Recognition of an HscB homolog by a helical minibinder

A surface that mixes hydrocarbon with charge poses a problem for any binding partner. Covering nonpolar side chains releases water favorably, but taking water away from a charged group is costly unless a polar partner replaces it. The site considered here, on a co-chaperone protein HscB homolog from Gammaproteobacteria, is such a surface: its helices and adjoining loop display leucine, isoleucine, methionine and aromatic rings alongside many glutamates.

The target sequence is: MDLSRDYFELFQLPRVFDVETSLLAERYRALQQQVHPDRFAGATDQEQRLAMQYATYVNEAYATLRAPLARAIYMLDLAGRDIRENPALDPAFLMEQIELREDLEALEAKGQGTEAEADAERFMARLDDGIAALEVEFSGAMSGAALEGAAPEGGDTALDAAEQSVYKLQFLHKLRAEASAVEERLLGY

The starting binder, 65 residues long, is: SEPLNDKQEEELIKKLVGHFRLIKDPKTSNADKPASARIIKREFPKLNPASQYKVALEFYKILQQ

The predicted pose of the binder on its target:
Amino acid sequence: MDLSRDYFELFQLPRVFDVETSLLAERYRALQQQVHPDRFAGATDQEQRLAMQYATYVNEAYATLRAPLARAIYMLDLAGRDIRENPALDPAFLMEQIELREDLEALEAKGQGTEAEADAERFMARLDDGIAALEVEFSGAMSGAALEGAAPEGGDTALDAAEQSVYKLQFLHKLRAEASAVEERLLGY
Amino acid sequence: SEPLNDKQEEELIKKLVGHFRLIKDPKTSNADKPASARIIKREFPKLNPASQYKVALEFYKILQQ
């Protein structure tokens, strides 16, 4: 059991953003069968503790790679980028987020009705399109950084773009959650 | 029309961050949130670029809470 492998290596997957999710799930289940507590019932206490550590590691790896935002953050961490440190967000994007929140508040003010339901659906699709576009941008930026061999100077511009995509994704995911709550109220939940 | 001095810049940063906290506060009525959003939209461009990035950082921190 090797706790030092990166999560892509653990699941024998290419280190790319566009993960084959069915293959990831298949390999997760196979690893879980190997480390299930029943396989270590007759083992020493140390062997059981190591098996539990490895099972936790496998679960953390799966949870990280199955979620696109968590996967993106992890890929940046592998490239030596910690997105929690001094994010340099584009002010134009920030203003766009304020405008989107204004639009969401205006949508909620309409109250229940066929027009409000249609508008909510269009707003959600707009957010989902934005999230998808940022994921494509992140995937492209990470592919560009890999082609430059992760050279510090050659890859820095691509990694900076990848970081910007992640910061933007965090804003949109929060807004998406807020919008979902508004949609529920408009539908009468 | 005149550039803000350092004290005015710092005061405006605090004001905009406060309005964003109001927007994100679940106790703020939905009727009150548009006023805060309008203030941010109107006042944010008055900041110099360095202050704009400071505001963006504070908004990001609030979203992480």
């Amino acid at each position: 059991m090797d706790l030092s492998r990166d999560y892509f290596e653990l699941f024998q997957l290419p280190r790319v953003f566009d993960v084959e999710t069915s293959l990831l799930a298949e390999r997760y289940r196979a690893l879980q069968q190997q480390v299930h507590p029943d396989r270590f019932a007759g083992a020493t206490d140390q062997e059981q503790r190591l098996a539990m550590q490895y099972a936790t590691y496998v679960n953390e790896a799966y949870a990280t790679l199955r979620a696109p935002l968590a996967r993106a953050i992890y890929m940046l961490d592998l490239a030596g980028r910690d997105i929690r440190e001094n994010p340099a967000l584009d002010p134009a994007f920030l203003m766009e987020q304020i405008e989107l929140r204004e639009d969401l508040e205006a949508l909620e003010a309409k109250g229940q009705g066929t027009e409000a339901e249609a508008d909510a659906e269009r707003f959600m699709a707009r957010l989902d399109d934005g999230i998808a576009a940022l994921e494509v941008e992140f995937s492209g930026a990470m592919s560009g950084a890999a082609l430059e061999g992760a050279a510090p100077e050659g890859g820095d511009t691509a990694l900076d773009a990848a970081e910007q995509s992640v910061y933007k994704l965090q804003f949109l995911h929060k807004l998406r959650a807020e919008a979902s709550a508004v949609e529920e109220r408009l539908l009468g939940y | 029309s005149e550039p803000l001095n350092d004290k005015q810049e710092e005061e405006l940063i605090k004001k905009l961050v406060g309005h964003f906290r109001l927007i994100k506060d679940p106790k703020t009525s939905n009727a009150d949130k548009p006023a805060s959003a309008r203030i941010i939209k109107r006042e944010f461009p008055k900041l110099n670029p360095a202050s704009q990035y400071k505001v963006a950082l504070e908004f990001y921190k609030i979203l992480q809470q």

All structures and changes in binding described here come from computation, and none from measurement. Each mutant is made from the running best, initially the starting binder, and compared with it. Substitutions are always in the binder, and residues numbered above 65 belong to the target.

Consider F44L. Relative to the running best, the predicted affinity for the target is lowered. Phe44, on the binder's second helix, rests against a nonpolar patch formed by the target's Pro91, Leu94 and Met95. Leucine may cover this patch less fully, but the mutant cannot be placed reliably on the target, so its contacts are unknown. Phe44 stays.

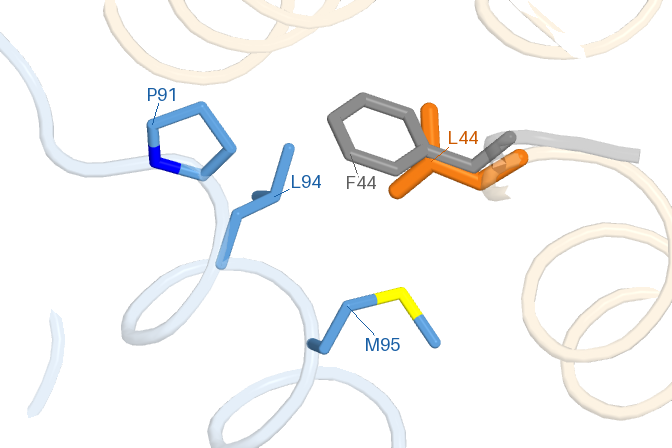
F44L, with the old side chain in gray, the new one in orange and target residues Pro91, Leu94 and Met95 in blue. Each close-up shows one of several predicted models, with close polar atoms joined by dashes; the text follows the consensus of the predictions, so the two can differ.

When it comes to P34D together with Y60E, modelled binding gets worse. The binder's Pro34 lies against Glu105, while its Tyr60 contacts Pro87, Leu89, Tyr167 and Phe171 and hydrogen-bonds to Gln170. The mutant's position is uncertain. An acid beside a target glutamate and an acid in place of a well-surrounded ring are both plausible liabilities, and their effects cannot be separated. Neither is kept.

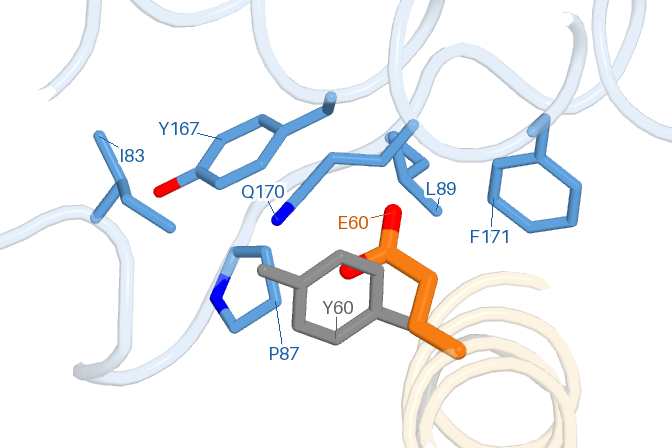
Y60E, laid onto the earlier design's pose, among target residues Ile83, Pro87, Leu89, Tyr167, Gln170 and Phe171.

Engagement of the target by the Q64I mutant is predicted to intensify. Gln64, on the binder's third helix, only grazes the target's Gln170, whereas isoleucine settles against it, probably using the methylene groups of that polar side chain as a packing surface. The gain comes even though the binder's Tyr53, Ala56 and Tyr60 lose contact with Leu89. This mutant becomes the running best.

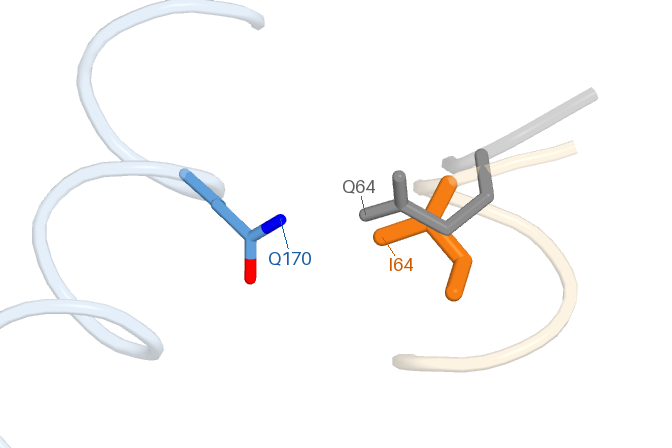
Q64I beside the target's Gln170.

With Y53T, binding holds about steady, according to the model. The binder's Tyr53 leans on the target's Pro91; threonine finds no lasting partner, and the binder's Lys41 also leaves Met95. These contacts appear dispensable here, but the substitution offers no advantage and is not carried forward.

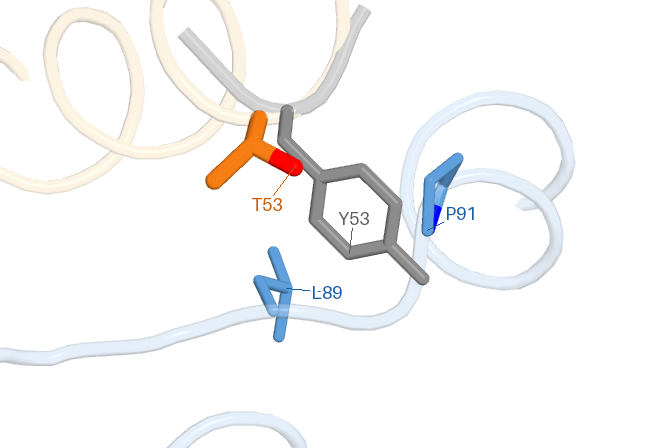
Y53T near the target's Leu89 and Pro91.

Consider K24N. The computed affinity falls below that of the running best. Lys24, on the binder's first helix, forms a salt bridge with the target's Glu178 while lying close to the like charge of Arg101. The shorter, neutral asparagine scarcely reaches either. The salt bridge seems to be worth more than the repulsion costs, and lysine is retained.

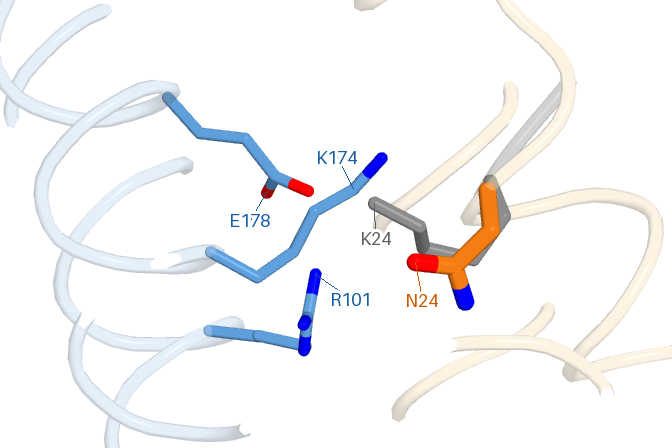
K24N with the target's Arg101, Lys174 and Glu178.

As for L63E, predicted binding gets far worse. The binder's Leu63 sits against the target's Phe171 and Lys174, and no dependable arrangement emerges for the mutant. Although glutamate could in principle pair with the lysine, the result suggests that this spot calls for hydrocarbon against the aromatic ring and the lysine's aliphatic stem. Leu63 stays.

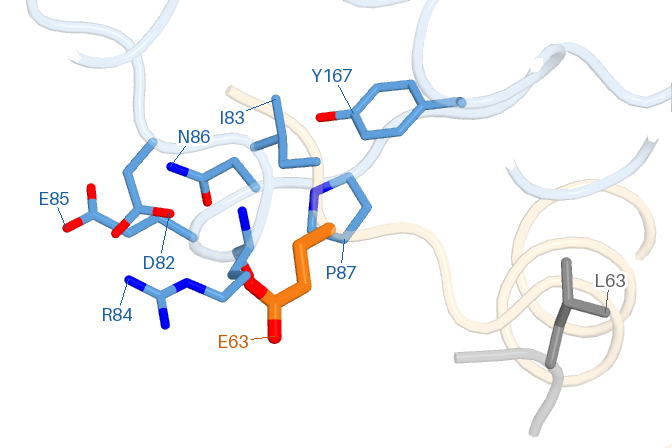
L63E, laid onto the earlier design's pose, with target residues Asp82 through Pro87 and Tyr167.

Modelled engagement of the target by the I64D mutant wanes sharply. The binder's Ile64 lies against Gln170, but with aspartate the complex is no longer well defined. A short, strongly hydrated carboxylate is presumably a poor replacement for a packing surface, even opposite a polar residue. The running best keeps Ile64.

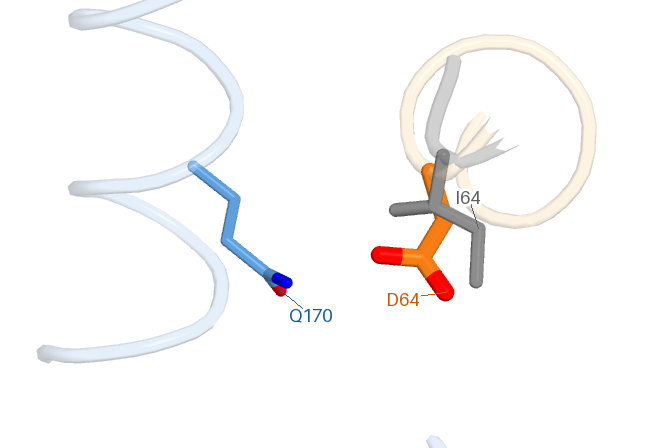
I64D, laid onto the earlier design's pose, beside the target's Gln170.

With F44S, binding drops steeply in the prediction. Serine is small and polar, and would leave bare much of the target patch of Pro91, Leu94 and Met95 that phenylalanine covers. The mutant's own geometry is unresolved, but a larger penalty than with leucine is consistent with a need for nonpolar bulk. The substitution is discarded.

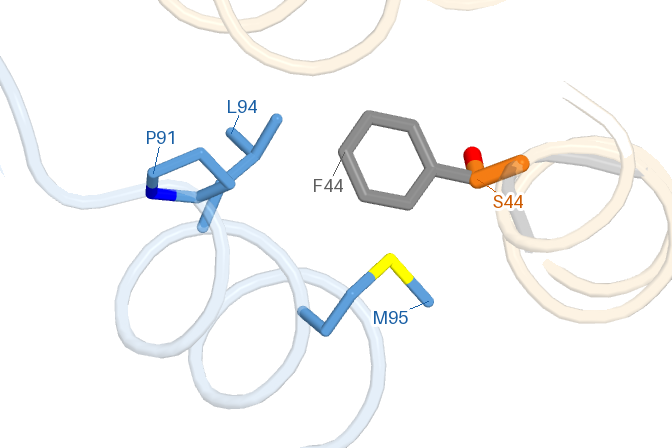
F44S, laid onto the earlier design's pose, facing the target's Pro91, Leu94 and Met95.

Consider I40F combined with F59D. The expected affinity is greatly lowered. The binder's Ile40 and Phe59 converge from different helices on the target's Ile98, and Phe59 also meets Leu94. The mutant has no trustworthy placement. A ring at position 40 might crowd this cluster, and aspartate at 59 would bring charge into it, but either or both could be responsible. The pair is set aside.

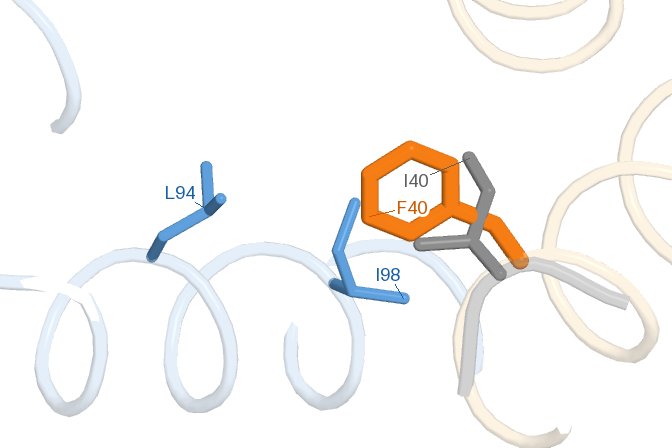
I40F, laid onto the earlier design's pose, with the target's Leu94 and Ile98.

When it comes to V55A, computed binding gets worse. The binder's Val55 only brushes the target's Leu94, and alanine makes no persistent contact. So small a change at the interface hardly explains the result; valine may instead help to support the binder's own fold. It is retained.

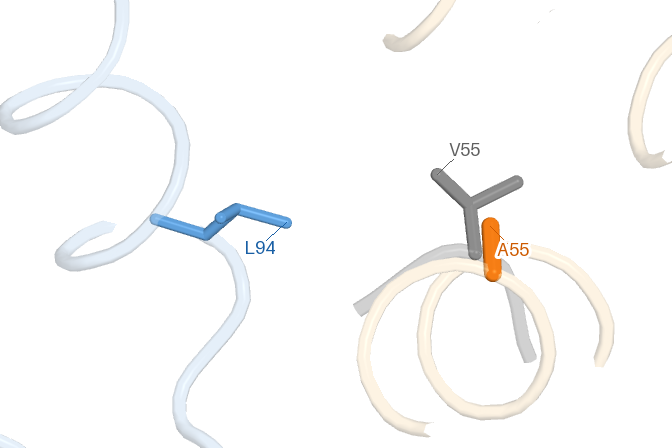
V55A near the target's Leu94.

Engagement by the Y53I mutant is predicted to wane. Tyrosine's contact with the target's Pro91 dwindles to a glancing one with isoleucine. Yet threonine, also branched at the beta carbon, gives up that contact entirely without evident cost, so the contacts do not account for this loss. Tyr53 stays.

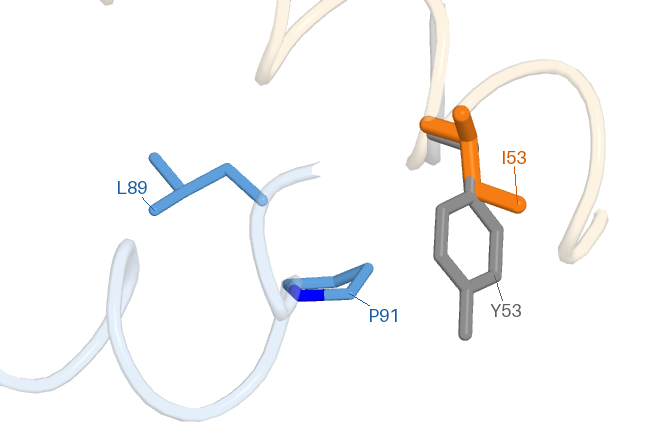
Y53I near the target's Leu89 and Pro91.

With I40R, binding drops, according to the model, and the binder's position becomes uncertain. A positive charge might seem suited to a glutamate-rich target, but the binder's Ile40 faces the nonpolar Ile98. The immediate neighbor probably matters more than the overall charge of the site. The running best is unchanged.

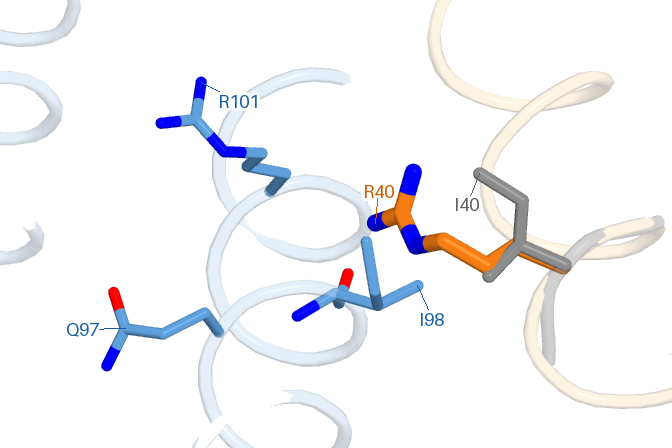
I40R, laid onto the earlier design's pose, with the target's Gln97, Ile98 and Arg101.

Consider F44L again, now in a binder carrying Q64I. The predicted affinity is neither appreciably raised nor lowered. Leucine keeps the target's Leu94 and Met95 but lets go of Pro91, while the binder's Ala56 regains Leu89. Since the same substitution is unfavorable in the starting binder, the smaller side chain may suffice only when the interface is better supported elsewhere. Phe44 is kept.

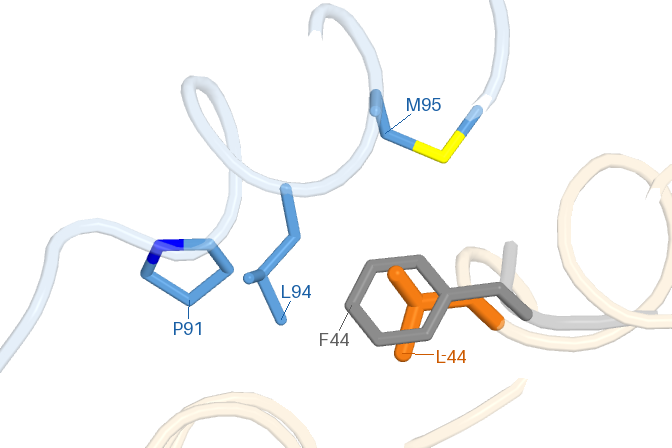
F44L against the target's Pro91, Leu94 and Met95.

As for P49L together with F59I, modelled binding gets far better. The binder's Pro49 has no stable target contact, and Leu49 just reaches Pro91. At position 59, isoleucine retains Leu94 and exchanges Ile98 for Phe171. Elsewhere, the binder's Lys41 gains packing against Ile98 and Glu102, and its Ile64 against Phe171. These scattered changes suggest that the helices seat more snugly, though neither substitution can be credited alone. Both enter the running best.

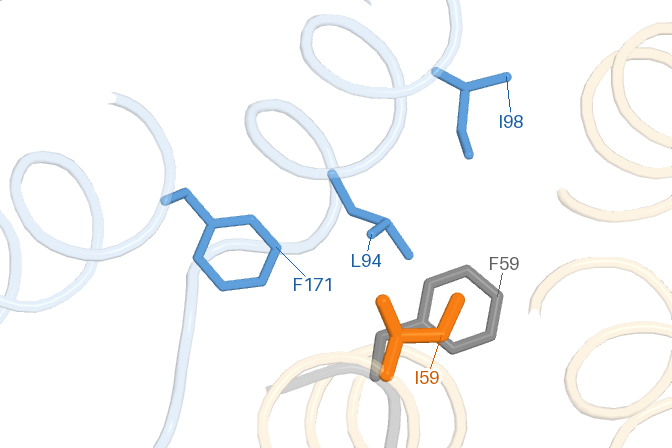
F59I among the target's Leu94, Ile98 and Phe171.

Predicted engagement by the mutant bearing I59V and I64H wanes greatly. Both binder isoleucines touch the target's Phe171, with Ile59 also meeting Leu94 and Ile64 meeting Gln170. Valine shortens one side chain and histidine makes the other more polar, so either could loosen the packing around the ring. No reliable structure is available to distinguish them, and both isoleucines stay.

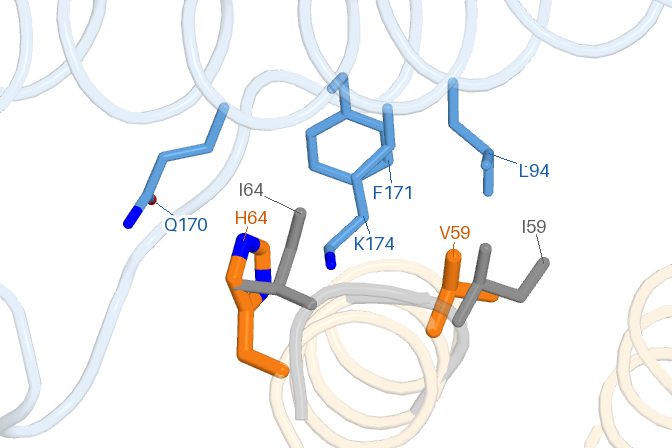
I64H and I59V with the target's Leu94, Gln170, Phe171 and Lys174.

With Y53L and Y60L together, computed binding drops a long way, and the mode of binding is left unclear. In the running best, Tyr53 contacts the target's Ala88 and Pro91, while Tyr60 nestles among Pro87, Tyr167, Gln170 and Phe171. Leucine can reproduce neither the ring of Tyr60 nor its hydrogen bond to Gln170. That is a likely cause, but Y53I shows that position 53 can also carry a penalty. Both tyrosines remain.

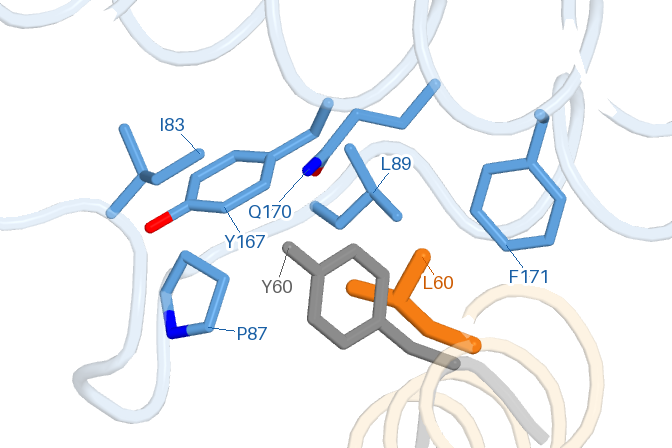
Y60L among the target's Ile83, Pro87, Leu89, Tyr167, Gln170 and Phe171.

Consider P34I. Relative to the running best, the predicted affinity is raised. The binder's Pro34 by now only skims the target's Glu102 and Glu105, whereas isoleucine fits against Glu105 and Ala106. The binder's Asn30 gains a hydrogen bond to Glu105 and its Arg38 a salt bridge with Glu102, although Lys41 loses packing against Met95 and Glu102. The added nonpolar surface may help, as may removing a proline from the second helix. The substitution is carried forward.

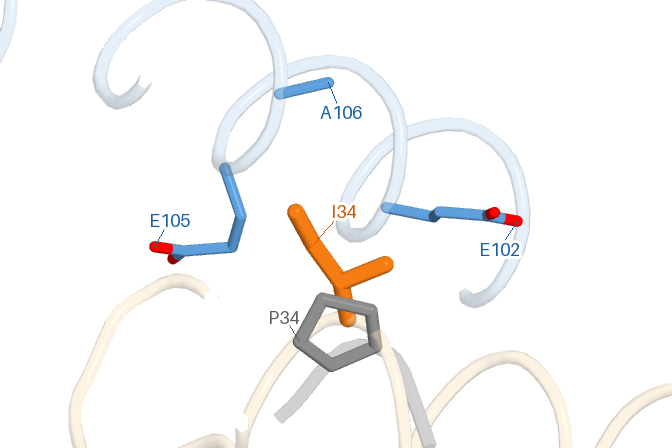
P34I with the target's Glu102, Glu105 and Ala106.

The best design overall carries P34I, P49L, F59I and Q64I. It is predicted to bind far better than the starting binder, through a confidently modelled interface.

Its sequence is: SEPLNDKQEEELIKKLVGHFRLIKDPKTSNADKIASARIIKREFPKLNLASQYKVALEIYKILIQ

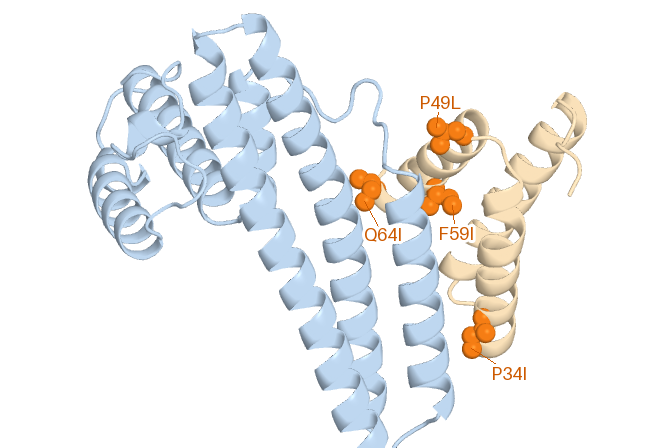
The whole final complex, with the target in pale blue, the binder in pale orange and the side chains that differ from the start as orange spheres.

For this target, the predictions favor a nonpolar center built from the binder's second and third helices. Ile40 covers the target's Met95 and Ile98, and Phe44 covers Pro91, Leu94 and Met95, with leucine at 44 tolerated in only one of two backgrounds. Aliphatic side chains at binder positions 59, 63 and 64 extend the packing across Leu94, Gln170, Phe171 and Lys174, while Tyr60 supplies both a ring and a hydrogen bond. Ile59 is favored in company with Leu49, and Val55 and Tyr53 are worth keeping for reasons the contacts leave unclear.

Around this center, the predictions favor isoleucine over proline at binder position 34 and polar partners for the target's glutamates: Lys24 for Glu178 and, judging from the modelled structure alone, Arg38 for Glu102, Lys41 for Glu99 and Glu102, and Asn30 for Glu105 and Glu108. They disfavor charge at binder positions 40, 63 and 64, a small polar residue at 44 and loss of the Lys24 salt bridge. On the less direct evidence of paired substitutions, they also argue against acids at 34 or 59 and against replacing Tyr60.